Side-chain changes in a minibinder for peptidyl-prolyl cis-trans isomerase

The target is a peptidyl-prolyl cis-trans isomerase, with this sequence: MSLIAHFDTDRGAIRVELAAEQAPLTVANFVNLAQRGFYDGLTFHRVIPDFMIQGGCPRGTGTGGPGYKFEDETRNGLKHERGVLSMANAGPNTNGSQFFITHVACPWLDGKHTVFGKVIEGQEVVDKVQQGDHIRSIRIEGDAAPVLAARADRVAEWNRALDA

The starting minibinder is: SLEKLEEELFSKITKVYRKNKDKLSKKSRKIFEKFLSSFVSSDSFKSAFKDLLNLSIDDLKDIFGGDPELFEEILKIKKKERQ

Structure prediction before any mutation:
Amino acid sequence: MSLIAHFDTDRGAIRVELAAEQAPLTVANFVNLAQRGFYDGLTFHRVIPDFMIQGGCPRGTGTGGPGYKFEDETRNGLKHERGVLSMANAGPNTNGSQFFITHVACPWLDGKHTVFGKVIEGQEVVDKVQQGDHIRSIRIEGDAAPVLAARADRVAEWNRALDA
Amino acid sequence: SLEKLEEELFSKITKVYRKNKDKLSKKSRKIFEKFLSSFVSSDSFKSAFKDLLNLSIDDLKDIFGGDPELFEEILKIKKKERQ
Repeated sequence: MSLIAHFDTDRGAIRVELAAEQAPLTVANFVNLAQRGFYDGLTFHRVIPDFMIQGGCPRGTGTGGPGYKFEDETRNGLKHERGVLSMANAGPNTNGSQFFITHVACPWLDGKHTVFGKVIEGQEVVDKVQQGDHIRSIRIEGDAAPVLAARADRVAEWNRALDA
Repeated sequence: SLEKLEEELFSKITKVYRKNKDKLSKKSRKIFEKFLSSFVSSDSFKSAFKDLLNLSIDDLKDIFGGDPELFEEILKIKKKERQ
């Protein structure tokens, strides 16, 4: 059974199939944050036409994160095609909460950013998102217990940082 | 400025990359790709942009010369950064 992230945005719904097999740590992080409501009410604070939409900063500025960083999962065979969900970062192994969704193929990002999902519905919404649009909520469809359980020690560590 | 590159020129810059990437020298392609990736990697934009602008005029022509208006904008920025 696949995990689906359902983004409810100002422009409509985006549904993303999460790559739990290829990027399990990154998916565990994203699912944990989403289920805690971390993304609810945040914005797409950075939108670059014909490139991508970026969100998930709790400060809305691109400088914020969840209070922890974790390693890249870039050797998974996934490439930055149109309509992928990938991690923004501040260099190697600095993943936090910020992510982007591509408008177009971005092969210059391959091996540098963890791709961890693929848009399966609502690419036309991704194409229309404007800077400042809200992520009203992100809901996880499917059984997330296995991916969270496989990384339970990391999730516990992350949740201690989030609760501080 | 960064805002001008993101809002006005980025689409043109990525179109040039897609058209020319296989024709560029290994050095120029690596520097250009590092610059493009810096748009989603916050630690490196100023450094990657400086490395791009430090390429020779001939190397910058190989990258951007297929779009004369873009090439002129890059040269204007390069000249201003040397002041």

All the structures and binding effects described here are computed predictions, and none has been measured.

The first trial combines E33Y, S37M and F39M in the binder's second helix. With these substitutions, binding is expected to fall far below that of the starting design. Originally, E33 rests against the target's W108, S37 only grazes that area, and F39 touches the target's F51 while its backbone hydrogen bonds to the target's R46. The variant has no reliable modelled pose, so no single substitution can be blamed. The starting design remains the parent sequence, the best so far and the base for further changes.

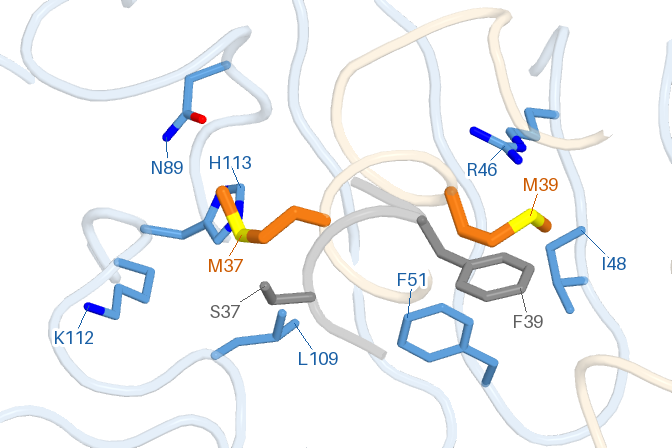
F39M and S37M near the target's R46, F51 and H113, with old side chains in gray, new ones in orange and target residues in blue. These views use one predicted model apiece and draw its polar contacts as dashes; a bond that most other predictions lack is treated as absent in the text.

The next trial, F39L, appears highly beneficial to predicted binding. Leucine keeps the backbone hydrogen bond and the F51 contact, and also reaches the target's I48. A compact, branched side chain may fit this hydrophobic patch better than a flat ring. The binder's first helix gains contacts too: E3 and E7 meet the target's Q131, and S11 hydrogen bonds to the backbone of the target's P49. Some contacts go, including the salt bridge from binder E6 to target R46, but the balance is favorable and F39L joins the parent sequence.

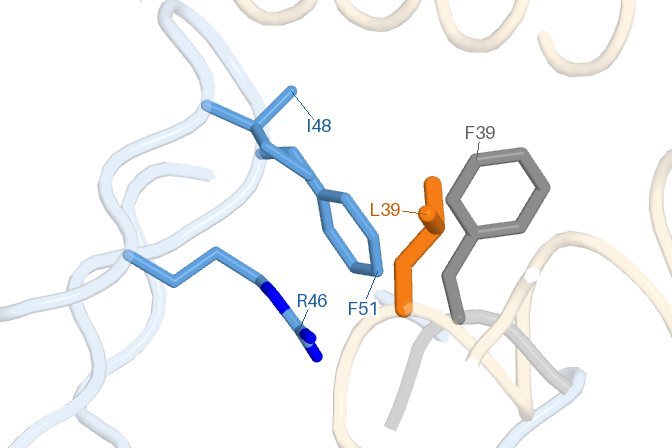
F39L beside the target's R46, I48 and F51.

Then comes F10W in the first helix, which I'd call a predicted loser for binding. Both rings lie against the target's I48, so the contacts don't explain the decline. Tryptophan may simply bring more bulk than the space suits. F10 stays.

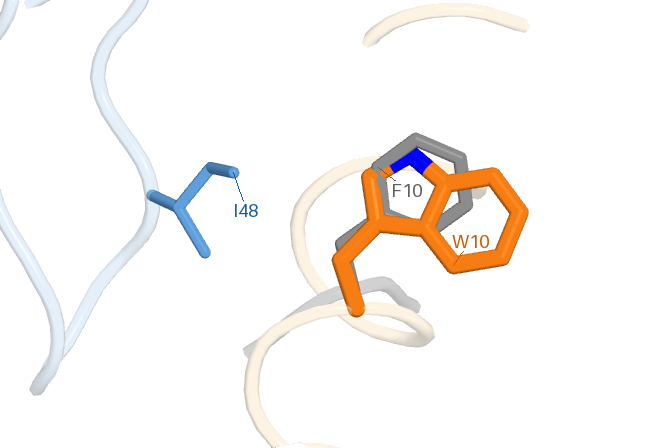
F10W with the target's I48.

With E3M, near the start of the same helix, binding is expected to stay about level with the parent sequence. Glutamate hydrogen bonds to the target's Q131, whereas methionine just leans against it. This particular hydrogen bond seems replaceable, but the swap offers no clear gain and E3 is kept.

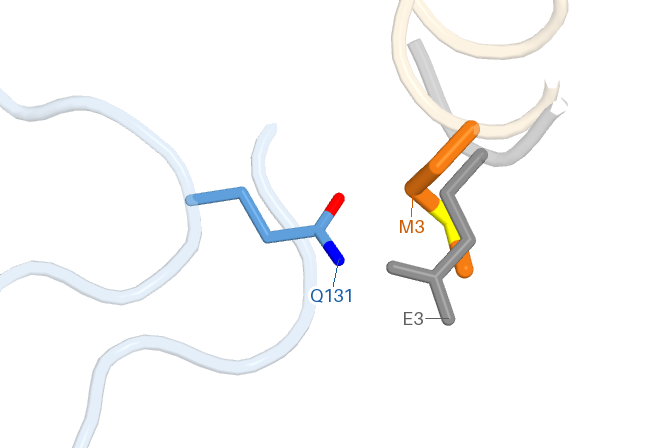
E3M with the target's Q131.

Y17F appears inconsequential for predicted binding. Either ring, further along the first helix, sits against the target's W108. That suggests the ring supplies the contact and the tyrosine hydroxyl adds little. The parent sequence keeps Y17.

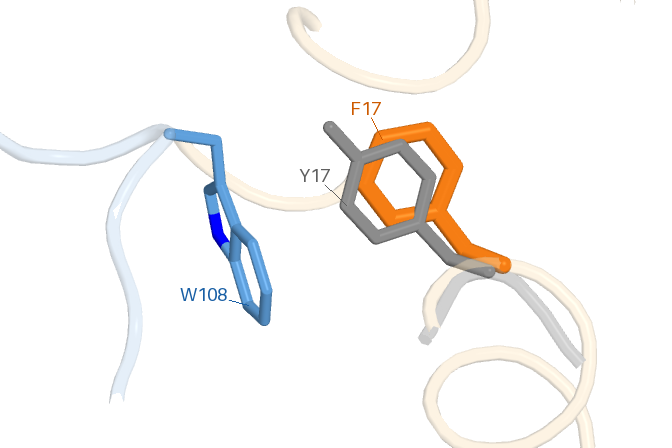
Y17F beside the target's W108.

I'd expect E7D, also in the first helix, to be a loser for binding. Glutamate touches the target's V47 and Q131, while the shorter aspartate meets I48 and forms a salt bridge with R46. Meanwhile, the backbone of binder S41 loses its hydrogen bond to that same arginine. The new charge pair apparently fails to make up for the contacts it replaces, and the substitution is dropped.

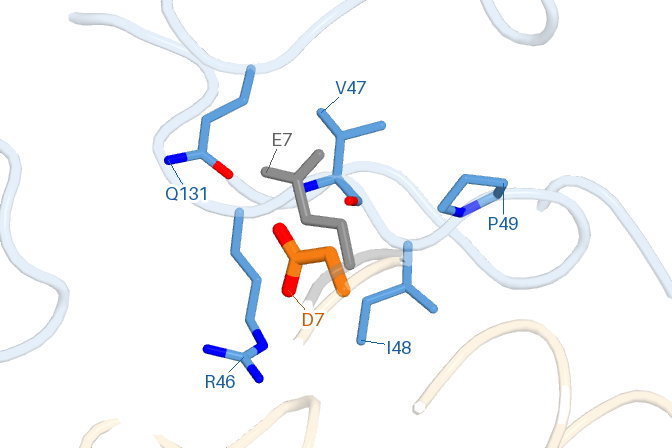
E7D among the target's R46, V47, I48, P49 and Q131.

Once R18V is made in the first helix, binding is expected to be much the same as for the parent sequence. Arginine's long side chain lies along the target's V104 and W108, and valine reaches only W108. Neither the positive charge nor the V104 contact seems to count for much here. With no clear improvement, R18 remains.

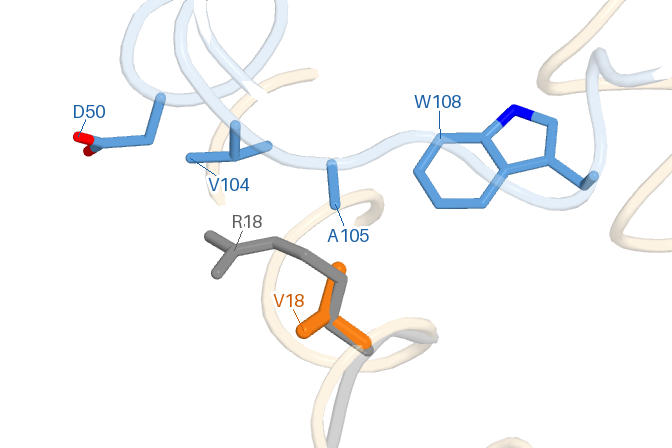
R18V near the target's D50, V104, A105 and W108.

S42T, in the loop after the binder's second helix, appears beneficial to predicted binding. Serine touches the target's N89, shares a backbone hydrogen bond with it, and bonds to the backbone of A90. Threonine gives up the A90 bond but keeps its hold on N89 and adds contact with the target's A88 and Q98. Its extra methyl group probably fills space while the side chain stays polar. T42 is carried forward.

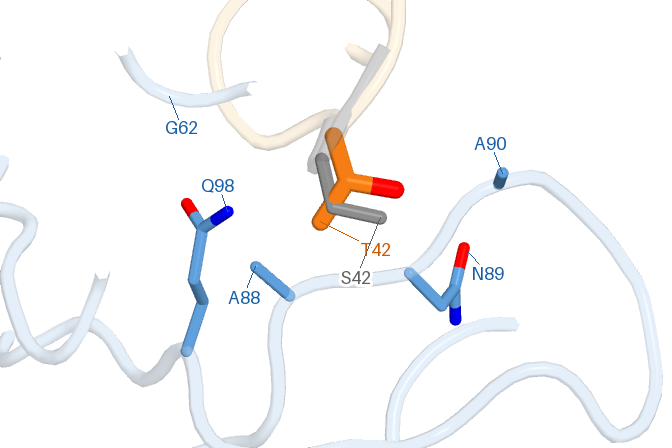
S42T among the target's G62, A88, N89, A90 and Q98.

The following trial combines T14V, L39M and D43E, a set I'd call a heavy loser for predicted binding. Locally, little changes. Valine touches the target's F51 and W108 as threonine does, methionine keeps leucine's partners, and glutamate settles against the target's A90, which aspartate only brushes. Further away, binder E3 and E7 lose their contacts with the target's Q131, and E7 also leaves V47. The first helix may be seated less well, but the cause can't be assigned to one substitution. None is kept.

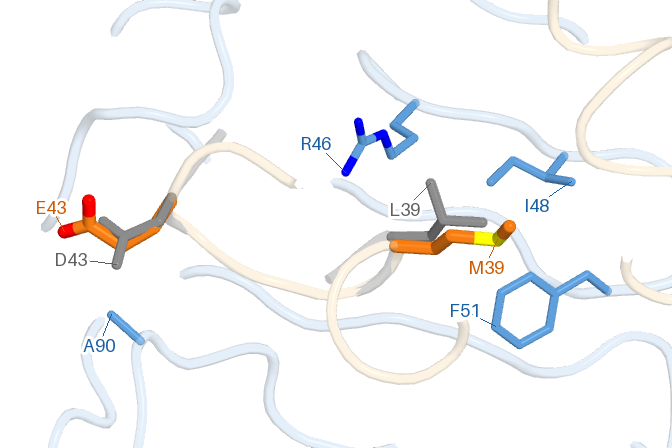
L39M and D43E with the target's R46, I48, F51 and A90.

With L36A in the second helix, binding is expected to drop far below that of the parent sequence. Leucine rests against the target's W108, and with alanine there is no dependable model of the complex. Removing most of this side chain plausibly leaves a gap in the hydrophobic packing beside the tryptophan. L36 stays.

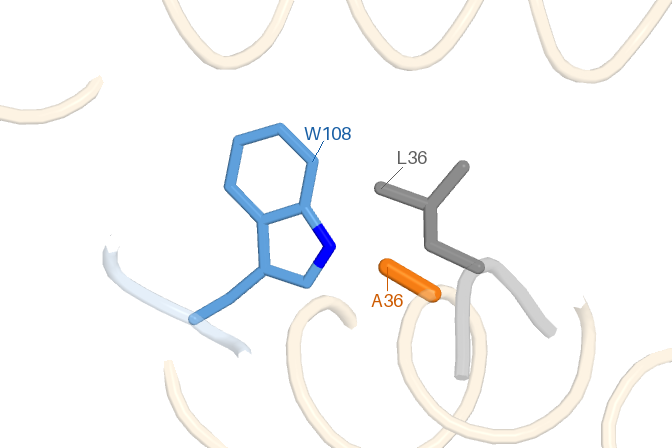
L36A beside the target's W108.

E33S appears detrimental to predicted binding. Glutamate lies against the target's W108, while serine scarcely reaches W108 or K112. Despite its charge, glutamate has a nonpolar stretch that can cover part of a ring, and serine is probably too short to do that job. The parent sequence retains E33.

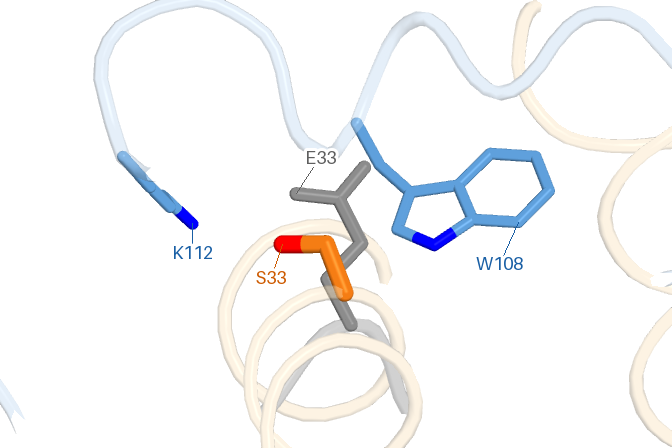
E33S near the target's W108 and K112.

Back at position 36, I'd call L36Y a big loser for predicted binding. Tyrosine keeps the contact with the target's W108 and adds F51, and binder F45 now touches the target's R46. However, the first helix loses the links from E3 to target Q131, E7 to target V47 and S11 to target P49. The larger ring may push the binder out of position. Taken with the alanine result, this suggests a space sized for leucine, which is retained.

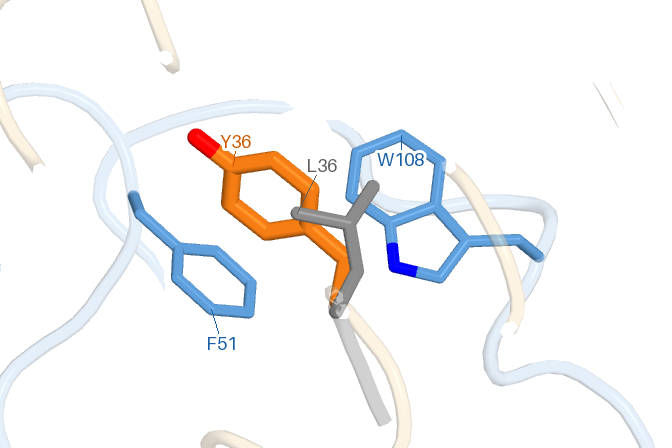
L36Y with the target's F51 and W108.

When S11D, S37L and L39A are made together, binding is expected to decrease sharply relative to the parent sequence. Beforehand, S11 hydrogen bonds to the backbone of the target's P49, S37 makes only glancing contact, and L39 covers the target's I48 and F51. Afterwards, the binder can't be placed with confidence. Stripping back the leucine could be costly, as could putting aspartate near a backbone carbonyl, but this trial can't separate the effects. The set is discarded.

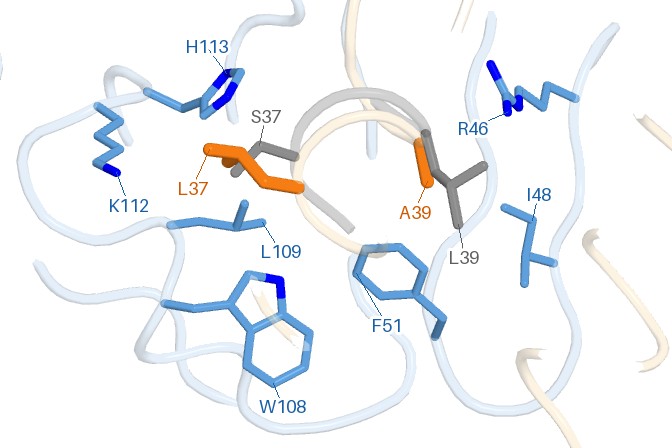
L39A and S37L with target residues including I48, F51, W108 and H113.

T42V appears strongly detrimental to predicted binding. Valine has nearly threonine's shape, keeps its contacts with the target's A88, N89 and Q98, including the backbone hydrogen bond, and even adds A90. At a distance, binder E3 and E7 let go of the target's Q131, and E7 also loses V47. The local contacts don't account for the result. Since serine and threonine both fare better than valine, I infer that a hydroxyl suits this polar spot. T42 stays.

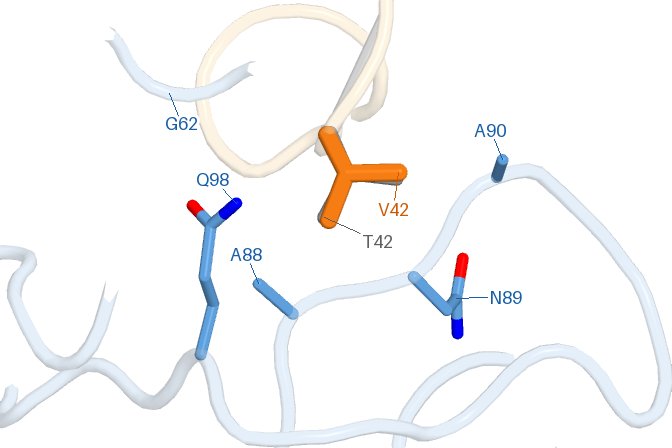
T42V among the target's G62, A88, N89, A90 and Q98.

Another trial brings together E7N, S37D and D43E, and I'd call the combination a predicted winner for binding. Where E7 only touches the target's V47 and Q131, asparagine hydrogen bonds to the V47 backbone and to Q131, and also meets I48. Its amide can donate hydrogen bonds, which the similarly sized aspartate tried earlier normally cannot. D37 turns a marginal position into a hydrogen bond with the target's H113, and E43 rests against the target's A90. No substitution is tested alone, and D43E also belongs to an earlier losing set, so the credit goes to the group. All three enter the parent sequence.

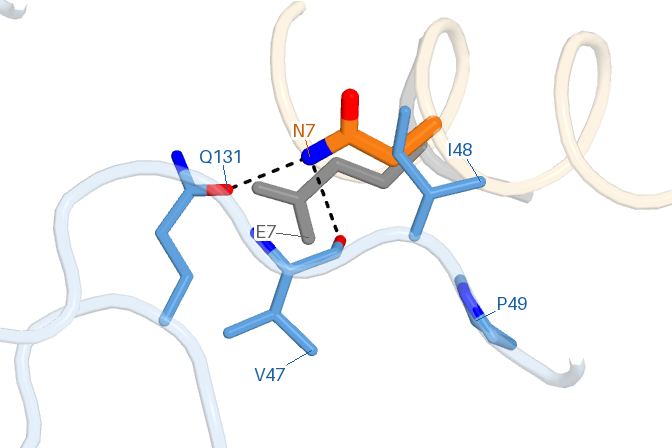
E7N beside the target's V47, I48, P49 and Q131.

With F35V in the second helix, binding is expected to fall well short of the parent sequence. Neither side chain makes lasting contact with the target. Even so, binder R18 loses the target's W108 and binder S41 loses its hydrogen bond to the target's N89 backbone, although T42 gains one to the A90 backbone. The phenylalanine may support the binder's own fold and so position the residues that do touch the target. F35 is kept.

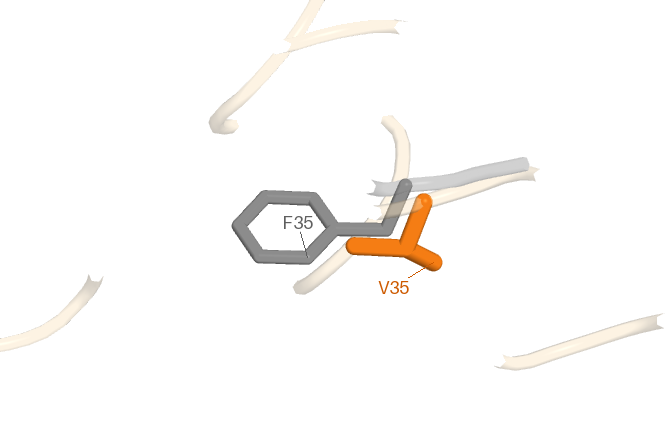
F35V, with no target residue close enough to be drawn.

The best design overall carries E7N, S37D, F39L, S42T and D43E. It has a confidently modelled interface and is predicted to bind far better than the starting design. Its sequence is: SLEKLENELFSKITKVYRKNKDKLSKKSRKIFEKFLDSLVSTESFKSAFKDLLNLSIDDLKDIFGGDPELFEEILKIKKKERQ

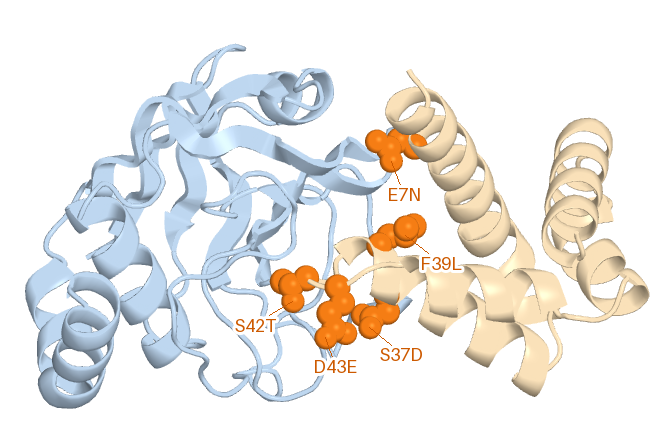
The final complex, with the target in pale blue, the binder in pale orange and the side chains that differ from the start as orange spheres.

For this target, the predictions favor well-fitted hydrophobic side chains over its I48, F51 and W108. On the binder, that means leucine at 36 and 39 and phenylalanine at 10. V40, never varied, sits among the target's F51, M52, F100, L109 and H113. T14, an aromatic ring at 17 and a side chain with glutamate's reach at 33 complete the cover of W108, while positions 3 and 18 tolerate the changes tried.

Around that center, the predictions favor polar side chains: threonine at 42 against the target's A88, N89 and Q98 and, as a group, asparagine at 7, aspartate at 37 and glutamate at 43. They argue against alanine or tyrosine at 36, tryptophan at 10, serine at 33, aspartate at 7 and valine at 42. They also favor keeping phenylalanine at 35, even though it makes no steady contact with the target.